The target is a NUDIX domain-containing protein from Streptomycetaceae, with this sequence: MTPHTPAGPVRAAGCVLWRRAPSGDGIELALVHRPKYGDWSWPKGKLNRAEREDARCGERRAARREVREETGMECELGAPLPTMRYLAQGRPKVVSYWAAEATDGEFAVNREVDRLLWLSPRDARRHLTYDHDRPLVDALLNTLHQVCD

The starting design is a 74-residue minibinder: QPMILPKGLSDEEHLEEIRRSIERLAKESGEPEEMARLHADFMAEHRAADPAGRIRLMLQIMAEIFALFEALAQ

Here is the predicted structure of the unmutated complex.
Amino acid sequence: MTPHTPAGPVRAAGCVLWRRAPSGDGIELALVHRPKYGDWSWPKGKLNRAEREDARCGERRAARREVREETGMECELGAPLPTMRYLAQGRPKVVSYWAAEATDGEFAVNREVDRLLWLSPRDARRHLTYDHDRPLVDALLNTLHQVCD
Amino acid sequence: QPMILPKGLSDEEHLEEIRRSIERLAKESGEPEEMARLHADFMAEHRAADPAGRIRLMLQIMAEIFALFEALAQ
């Protein structure tokens, strides 16, 4: 008997992490810098085994954990955002995203992330390294506009 | 849900990701001849296309590969 992992997509989760701007009006979004890749992106990572086994809450738990690990922030998850789908390392990959309001914590440099920036939506869109990350700025704003109407 | 091509990879690297994925599909589906034909047809069309067509073809086959993996996981 050969142990095989069933063929399924690699599952990852992350957040568009936001806060009320300290300067007064509007919000800021958190971008993380990864020195290994020299890039600015949303906090995200692969589900661990316990998370993959949790059919109801695995992605949400992973999203919250990845925010904590990469940004040092606790957060309150809001609406789901669009999922990203692509091929990586010969396998399909799905990244689930959530809106997340920062509630507590502070950033510290860690193994994966050496900088955190809080930016307006306009500046975040400009600062993100990859085009495929940029639509999540608008996706987040749409969830907040619905709430604030 | 939209498929994307991750940035930071060359066209050659994207083609290698497609090849690897089809090889895995061949093993897991038990349909190696069908998967080999899928790959060969894609490569022929990709080779003949202009740059915009190549991107479109890569997105199309990635979506097809994704759907085939999802069907196997069911």

The site centers on target residues 84 to 94, two strand segments joined by a turn at Q89 and G90, with further contacts around target P9, D131 and H132. The binder meets it with an N-terminal loop and helices 1 and 3. All structures and binding effects described here are model predictions, and experiments might show something different. Each candidate is made from the incumbent, the best design so far, and compared with it.

The first candidate changes P to D at position 6, R to A at 24 and F to Y at 66, and is predicted to be neutral. In the binder's loop, D6 loses proline's contact with target Y86, and on helix 1, A24 gives up a hydrogen bond to target G90 but removes a positive charge beside target R91. On helix 3, Y66 keeps most of the ring's packing and hydrogen-bonds to target R85, which loses its salt bridge to binder E70. Gains and losses may cancel, and the start remains the incumbent.

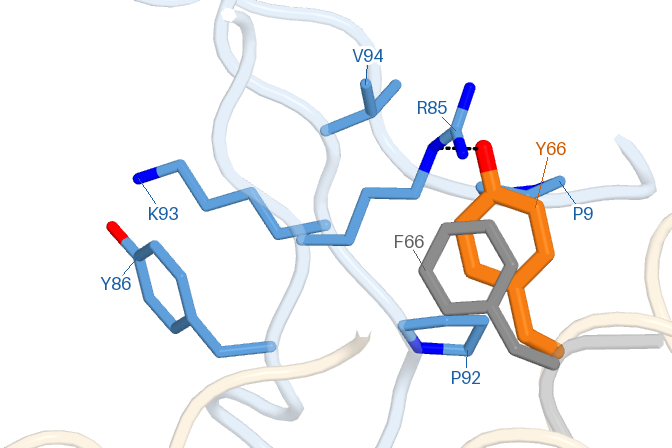
F to Y at binder position 66 near target P9, R85 and P92, with the old side chain gray, the new one orange and target residues blue. Dashes in these pictures mark polar contacts in a single prediction; the text goes by what most predictions agree on, which may be fewer bonds.

Changing E to I at position 17 and M to Y at 62 is computed to be strongly unfavorable. Binder E17, on helix 1, hydrogen-bonds to the backbone of target Q89 and G90, while M62, on helix 3, rests against target L87. An isoleucine side chain cannot make those bonds and tyrosine may be too bulky, but no reliable bound structure emerges to separate the effects.

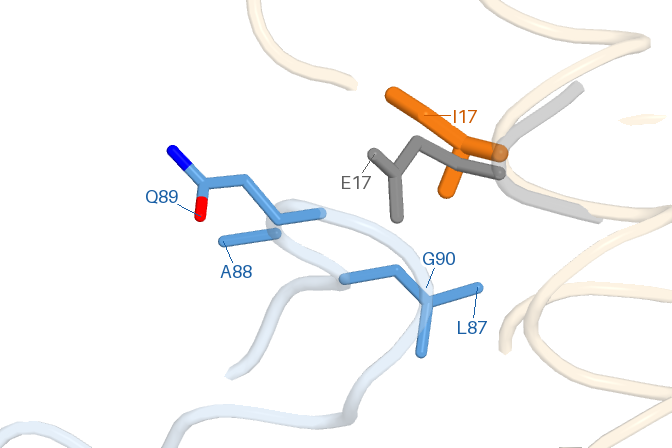
E to I at binder position 17, with target L87 through G90.

S to V at position 21, on helix 1, is predicted to be beneficial. Serine hydrogen-bonds to the backbone of target G90, whereas valine lies against target L87, G90 and R91. The broader nonpolar contact seems to repay the lost bond in this setting, and V21 is carried forward.

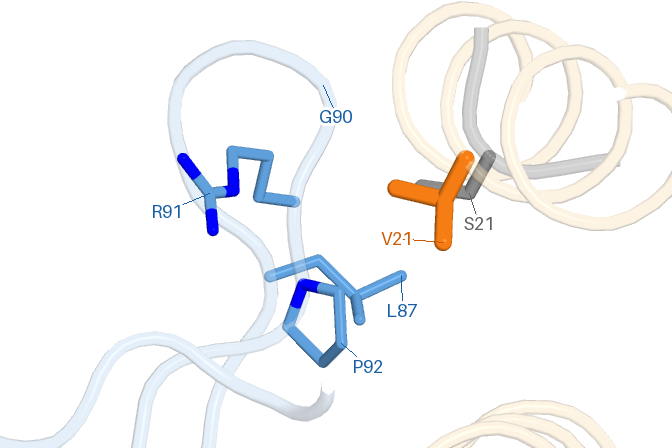
S to V at binder position 21, with target L87, G90, R91 and P92.

The next candidate, K to E at position 27 with F to A at 69, is computed to be favorable. Binder position 27, on helix 1, has no lasting contact with the target in either form. On helix 3, F69 touches target G8 and P92, while A69 touches G8 and P9, and binder I65 now reaches P92. The smaller side chain may let the helix settle differently, though neither replacement is tested alone. Both enter the incumbent.

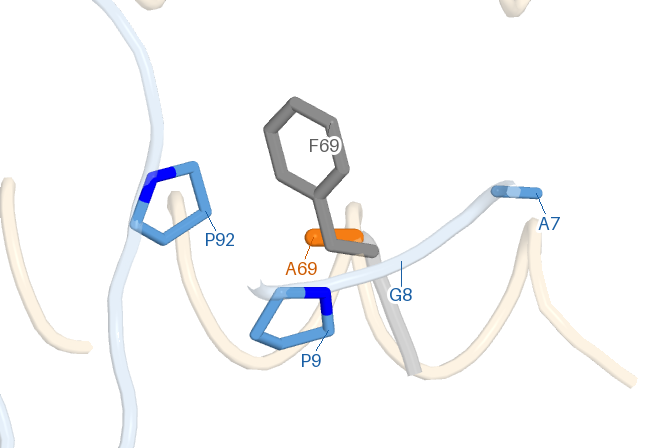
F to A at binder position 69, with target A7, G8, P9 and P92.

V to I at position 21 is predicted to be strongly deleterious. Isoleucine meets the same target residues as valine, but binder E17 loses contact with target L87 and A88. One extra carbon may be enough to disturb the fit of helix 1 against the turn, so valine stays.

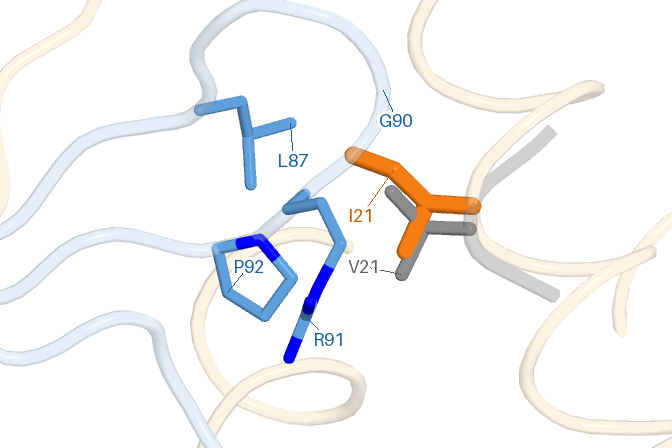
V to I at binder position 21, beside target L87, G90 and R91.

For E to L at position 17 with A to H at 69, the computed effect is strongly unfavorable. Leucine lacks the carboxylate that bonds to the target's turn, and histidine adds bulk where alanine sits against target G8 and P9. Either could be responsible, and the complex cannot be modelled with confidence.

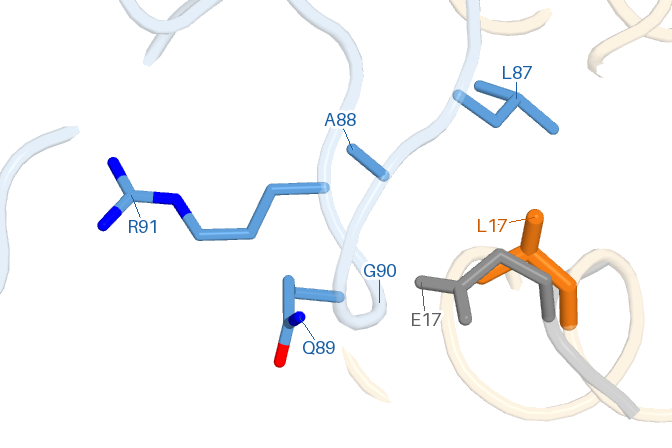
E to L at binder position 17, with target L87 through R91.

R to K at position 20, on helix 1, is predicted to be neutral. Arginine leans on target G90, and lysine only grazes it while keeping the positive charge. That contact appears to matter little, and the incumbent retains R20.

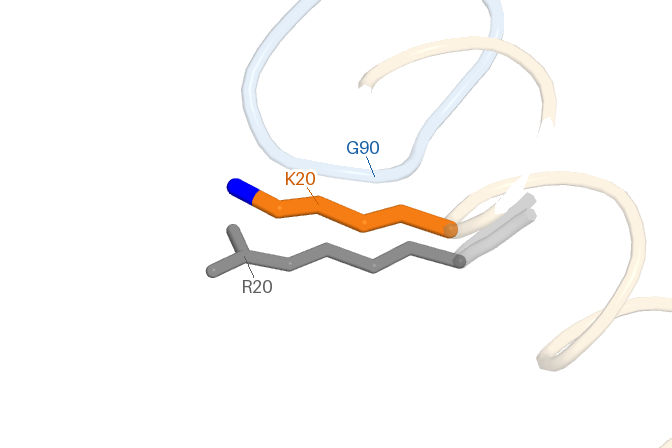
R to K at binder position 20, beside target G90.

K to S at position 7, in the loop, is computed to be favorable. Lysine forms a salt bridge with target D131. Serine instead hydrogen-bonds to that residue's backbone, while its own backbone bonds to target H132. Such short, directed bonds may be worth more than a salt bridge on a long, flexible side chain. S7 is kept.

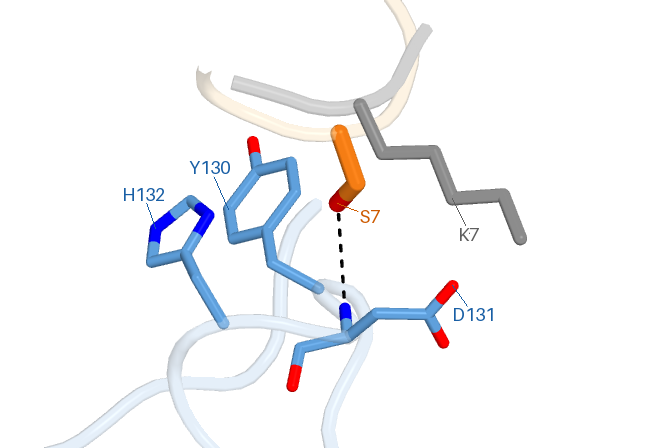
K to S at binder position 7, with target Y130, D131 and H132.

Changing V back to S at position 21 is predicted to be neutral. Serine regains its hydrogen bond to target G90 and touches L87 but no longer R91, while binder P2 loses contacts with target T83 and R85. Valine's earlier advantage apparently depends on the rest of the sequence. The incumbent is unchanged.

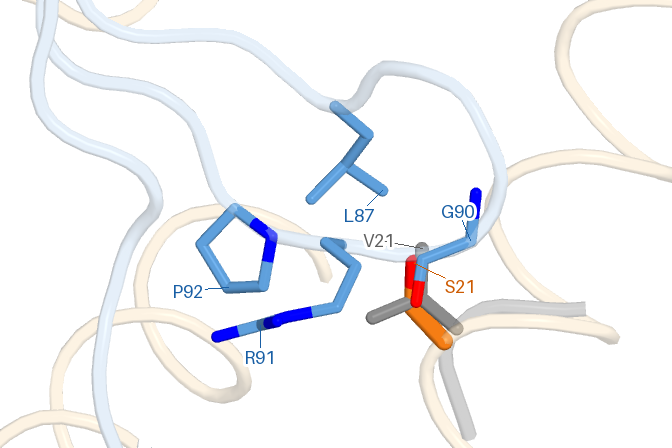
V to S at binder position 21, with target L87, G90, R91 and P92.

A candidate combining M to V at position 3, V to S at 21 and A to E at 63 is predicted to be beneficial. In the loop, V3 contacts target R85 as methionine does, and binder S21 now only brushes the turn region. On helix 3, where A63 makes no regular contact, E63 forms a salt bridge with target R85. Since serine alone is neutral, this charge pair is a plausible source of the gain, but V3 may contribute. All three are carried forward.

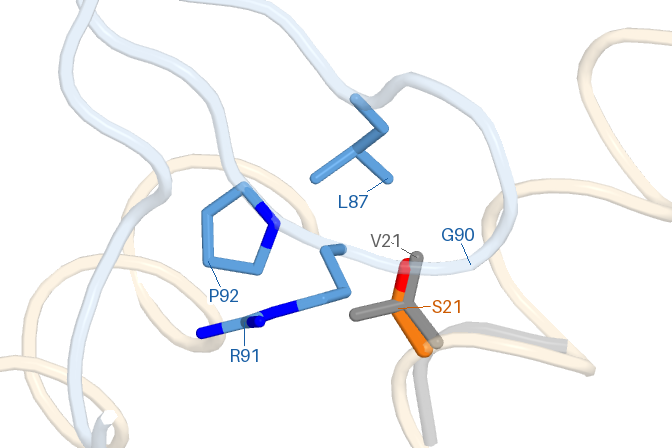
V to S at binder position 21, near target L87, G90 and R91.

V to M at position 3 with I to R at 65 is computed to be strongly unfavorable. Binder position 3 still touches target R85. On helix 3, I65 spans target L87 and P92, but arginine keeps only P92, and binder R24 loses its hydrogen bond to target G90. A charge on this nonpolar patch is the likelier cause, though it is not isolated.

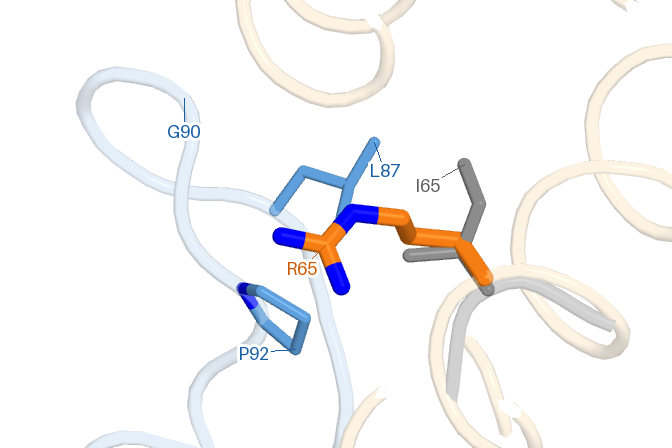
I to R at binder position 65, with target L87, G90 and P92.

Together, P to E at position 2, E to Y at 17 and A to N at 73 are predicted to be strongly deleterious. Binder position 2 hardly reaches target R85 either way, and position 73, at the end of helix 3, shifts from target A7 to G8. Binder Y17 lies along target L87, A88 and Q89 without glutamate's hydrogen bonds, and binder R24 also loses its bond to the turn. Packing seems a poor substitute for these bonds.

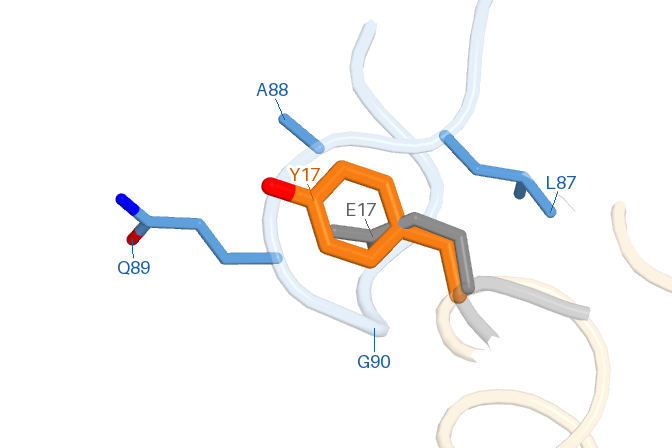
E to Y at binder position 17, with target L87 through G90.

The pair E to H at position 63 and E to P at 70 is computed to be strongly unfavorable. Binder position 63 loses its salt bridge to target R85, and position 70 its contact with target P9. Proline also lacks the amide hydrogen that a helix uses, so it may distort the end of helix 3.

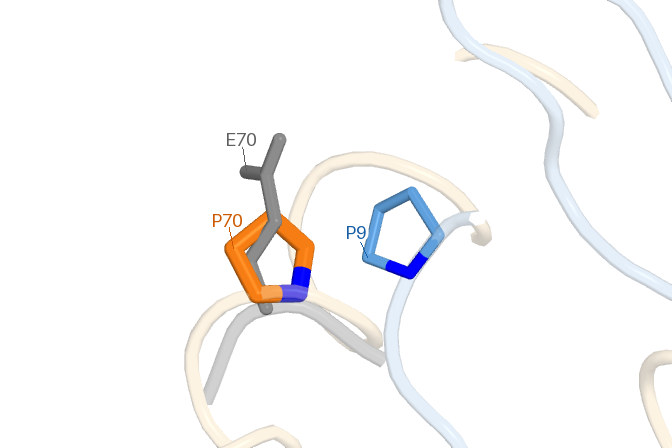
E to P at binder position 70, beside target P9.

F to S at position 66 is predicted to be strongly deleterious. The ring nests among target P9, R85, Y86, P92, K93 and V94, whereas serine only skims R85 and P92. New contacts from binder S21 and A69 do not compensate. This single replacement suggests that filling the patch is central to the interface, and F66 stays.

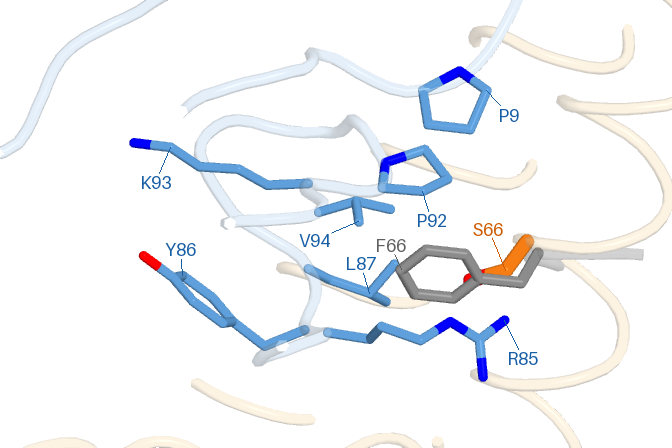
F to S at binder position 66, among target P9, R85, Y86, P92 and V94.

With S to F at position 7 and A to H at 73, the candidate is computed to be strongly unfavorable. Binder F7 loses serine's hydrogen bonds to target D131 and H132 and gains only glancing contact. Binder H73 touches target G8 in place of A7. The lost bonds offer the simpler explanation, although histidine may add to the cost.

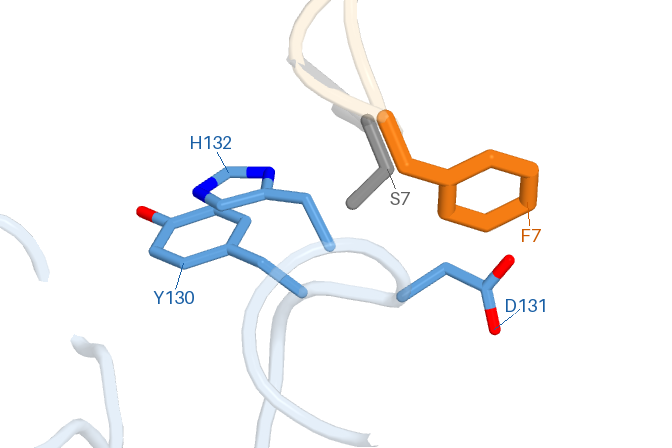
S to F at binder position 7, with target Y130, D131 and H132.

S to V at position 7 is predicted to be strongly deleterious. Valine sits against target D131 but makes none of serine's hydrogen bonds to D131 and H132. Even a compact nonpolar side chain thus seems ill suited to this polar spot, and S7 stays.

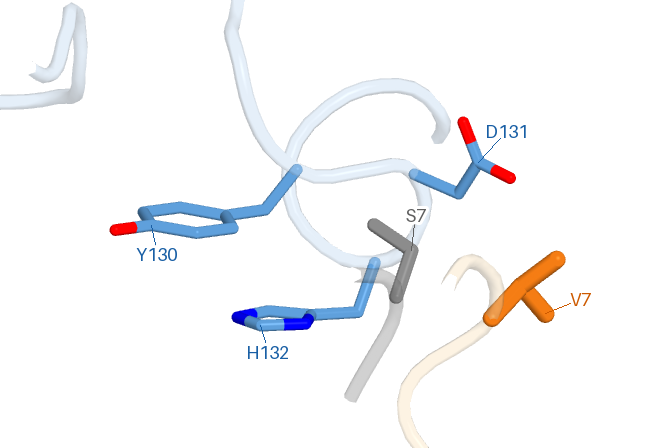
S to V at binder position 7, with target Y130, D131 and H132.

The best design overall, predicted to be far more favorable than the start, differs from it by V3, S7, E27, E63 and A69: QPVILPSGLSDEEHLEEIRRSIERLAEESGEPEEMARLHADFMAEHRAADPAGRIRLMLQIMEEIFALAEALAQ

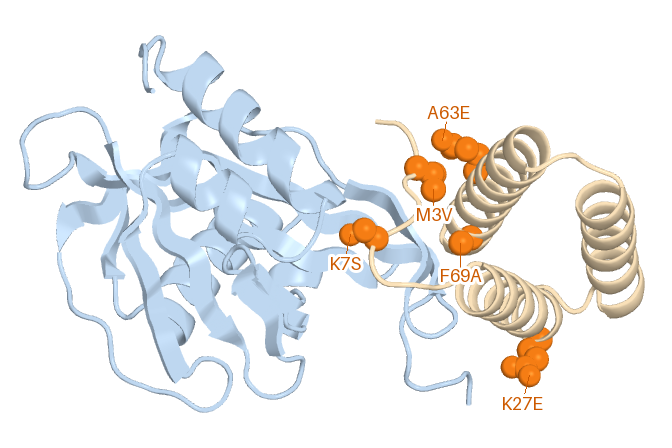
The final complex, with the target pale blue, the binder pale orange and the side chains that differ from the start as orange spheres.

The predictions favor a binder that holds this target in three places. In the N-terminal loop, they favor a small polar serine at position 7 for target D131 and H132, over valine or phenylalanine, while binder I4 pairs its backbone with target R85. On helix 1, they favor glutamate at 17 to bond with the backbone of target Q89 and G90. Every candidate lacking it is computed to be far worse, although each carries other replacements too. Binder position 21 accepts serine or valine, but isoleucine is disfavored.

On helix 3, the predictions favor an aromatic ring at 66 over a small polar residue. With less certainty, since the replacements come in groups, they favor nonpolar side chains at 62 and 65 against target L87, glutamate at 63 opposite target R85, and a small residue at 69, and they argue against arginine at 65 or proline at 70.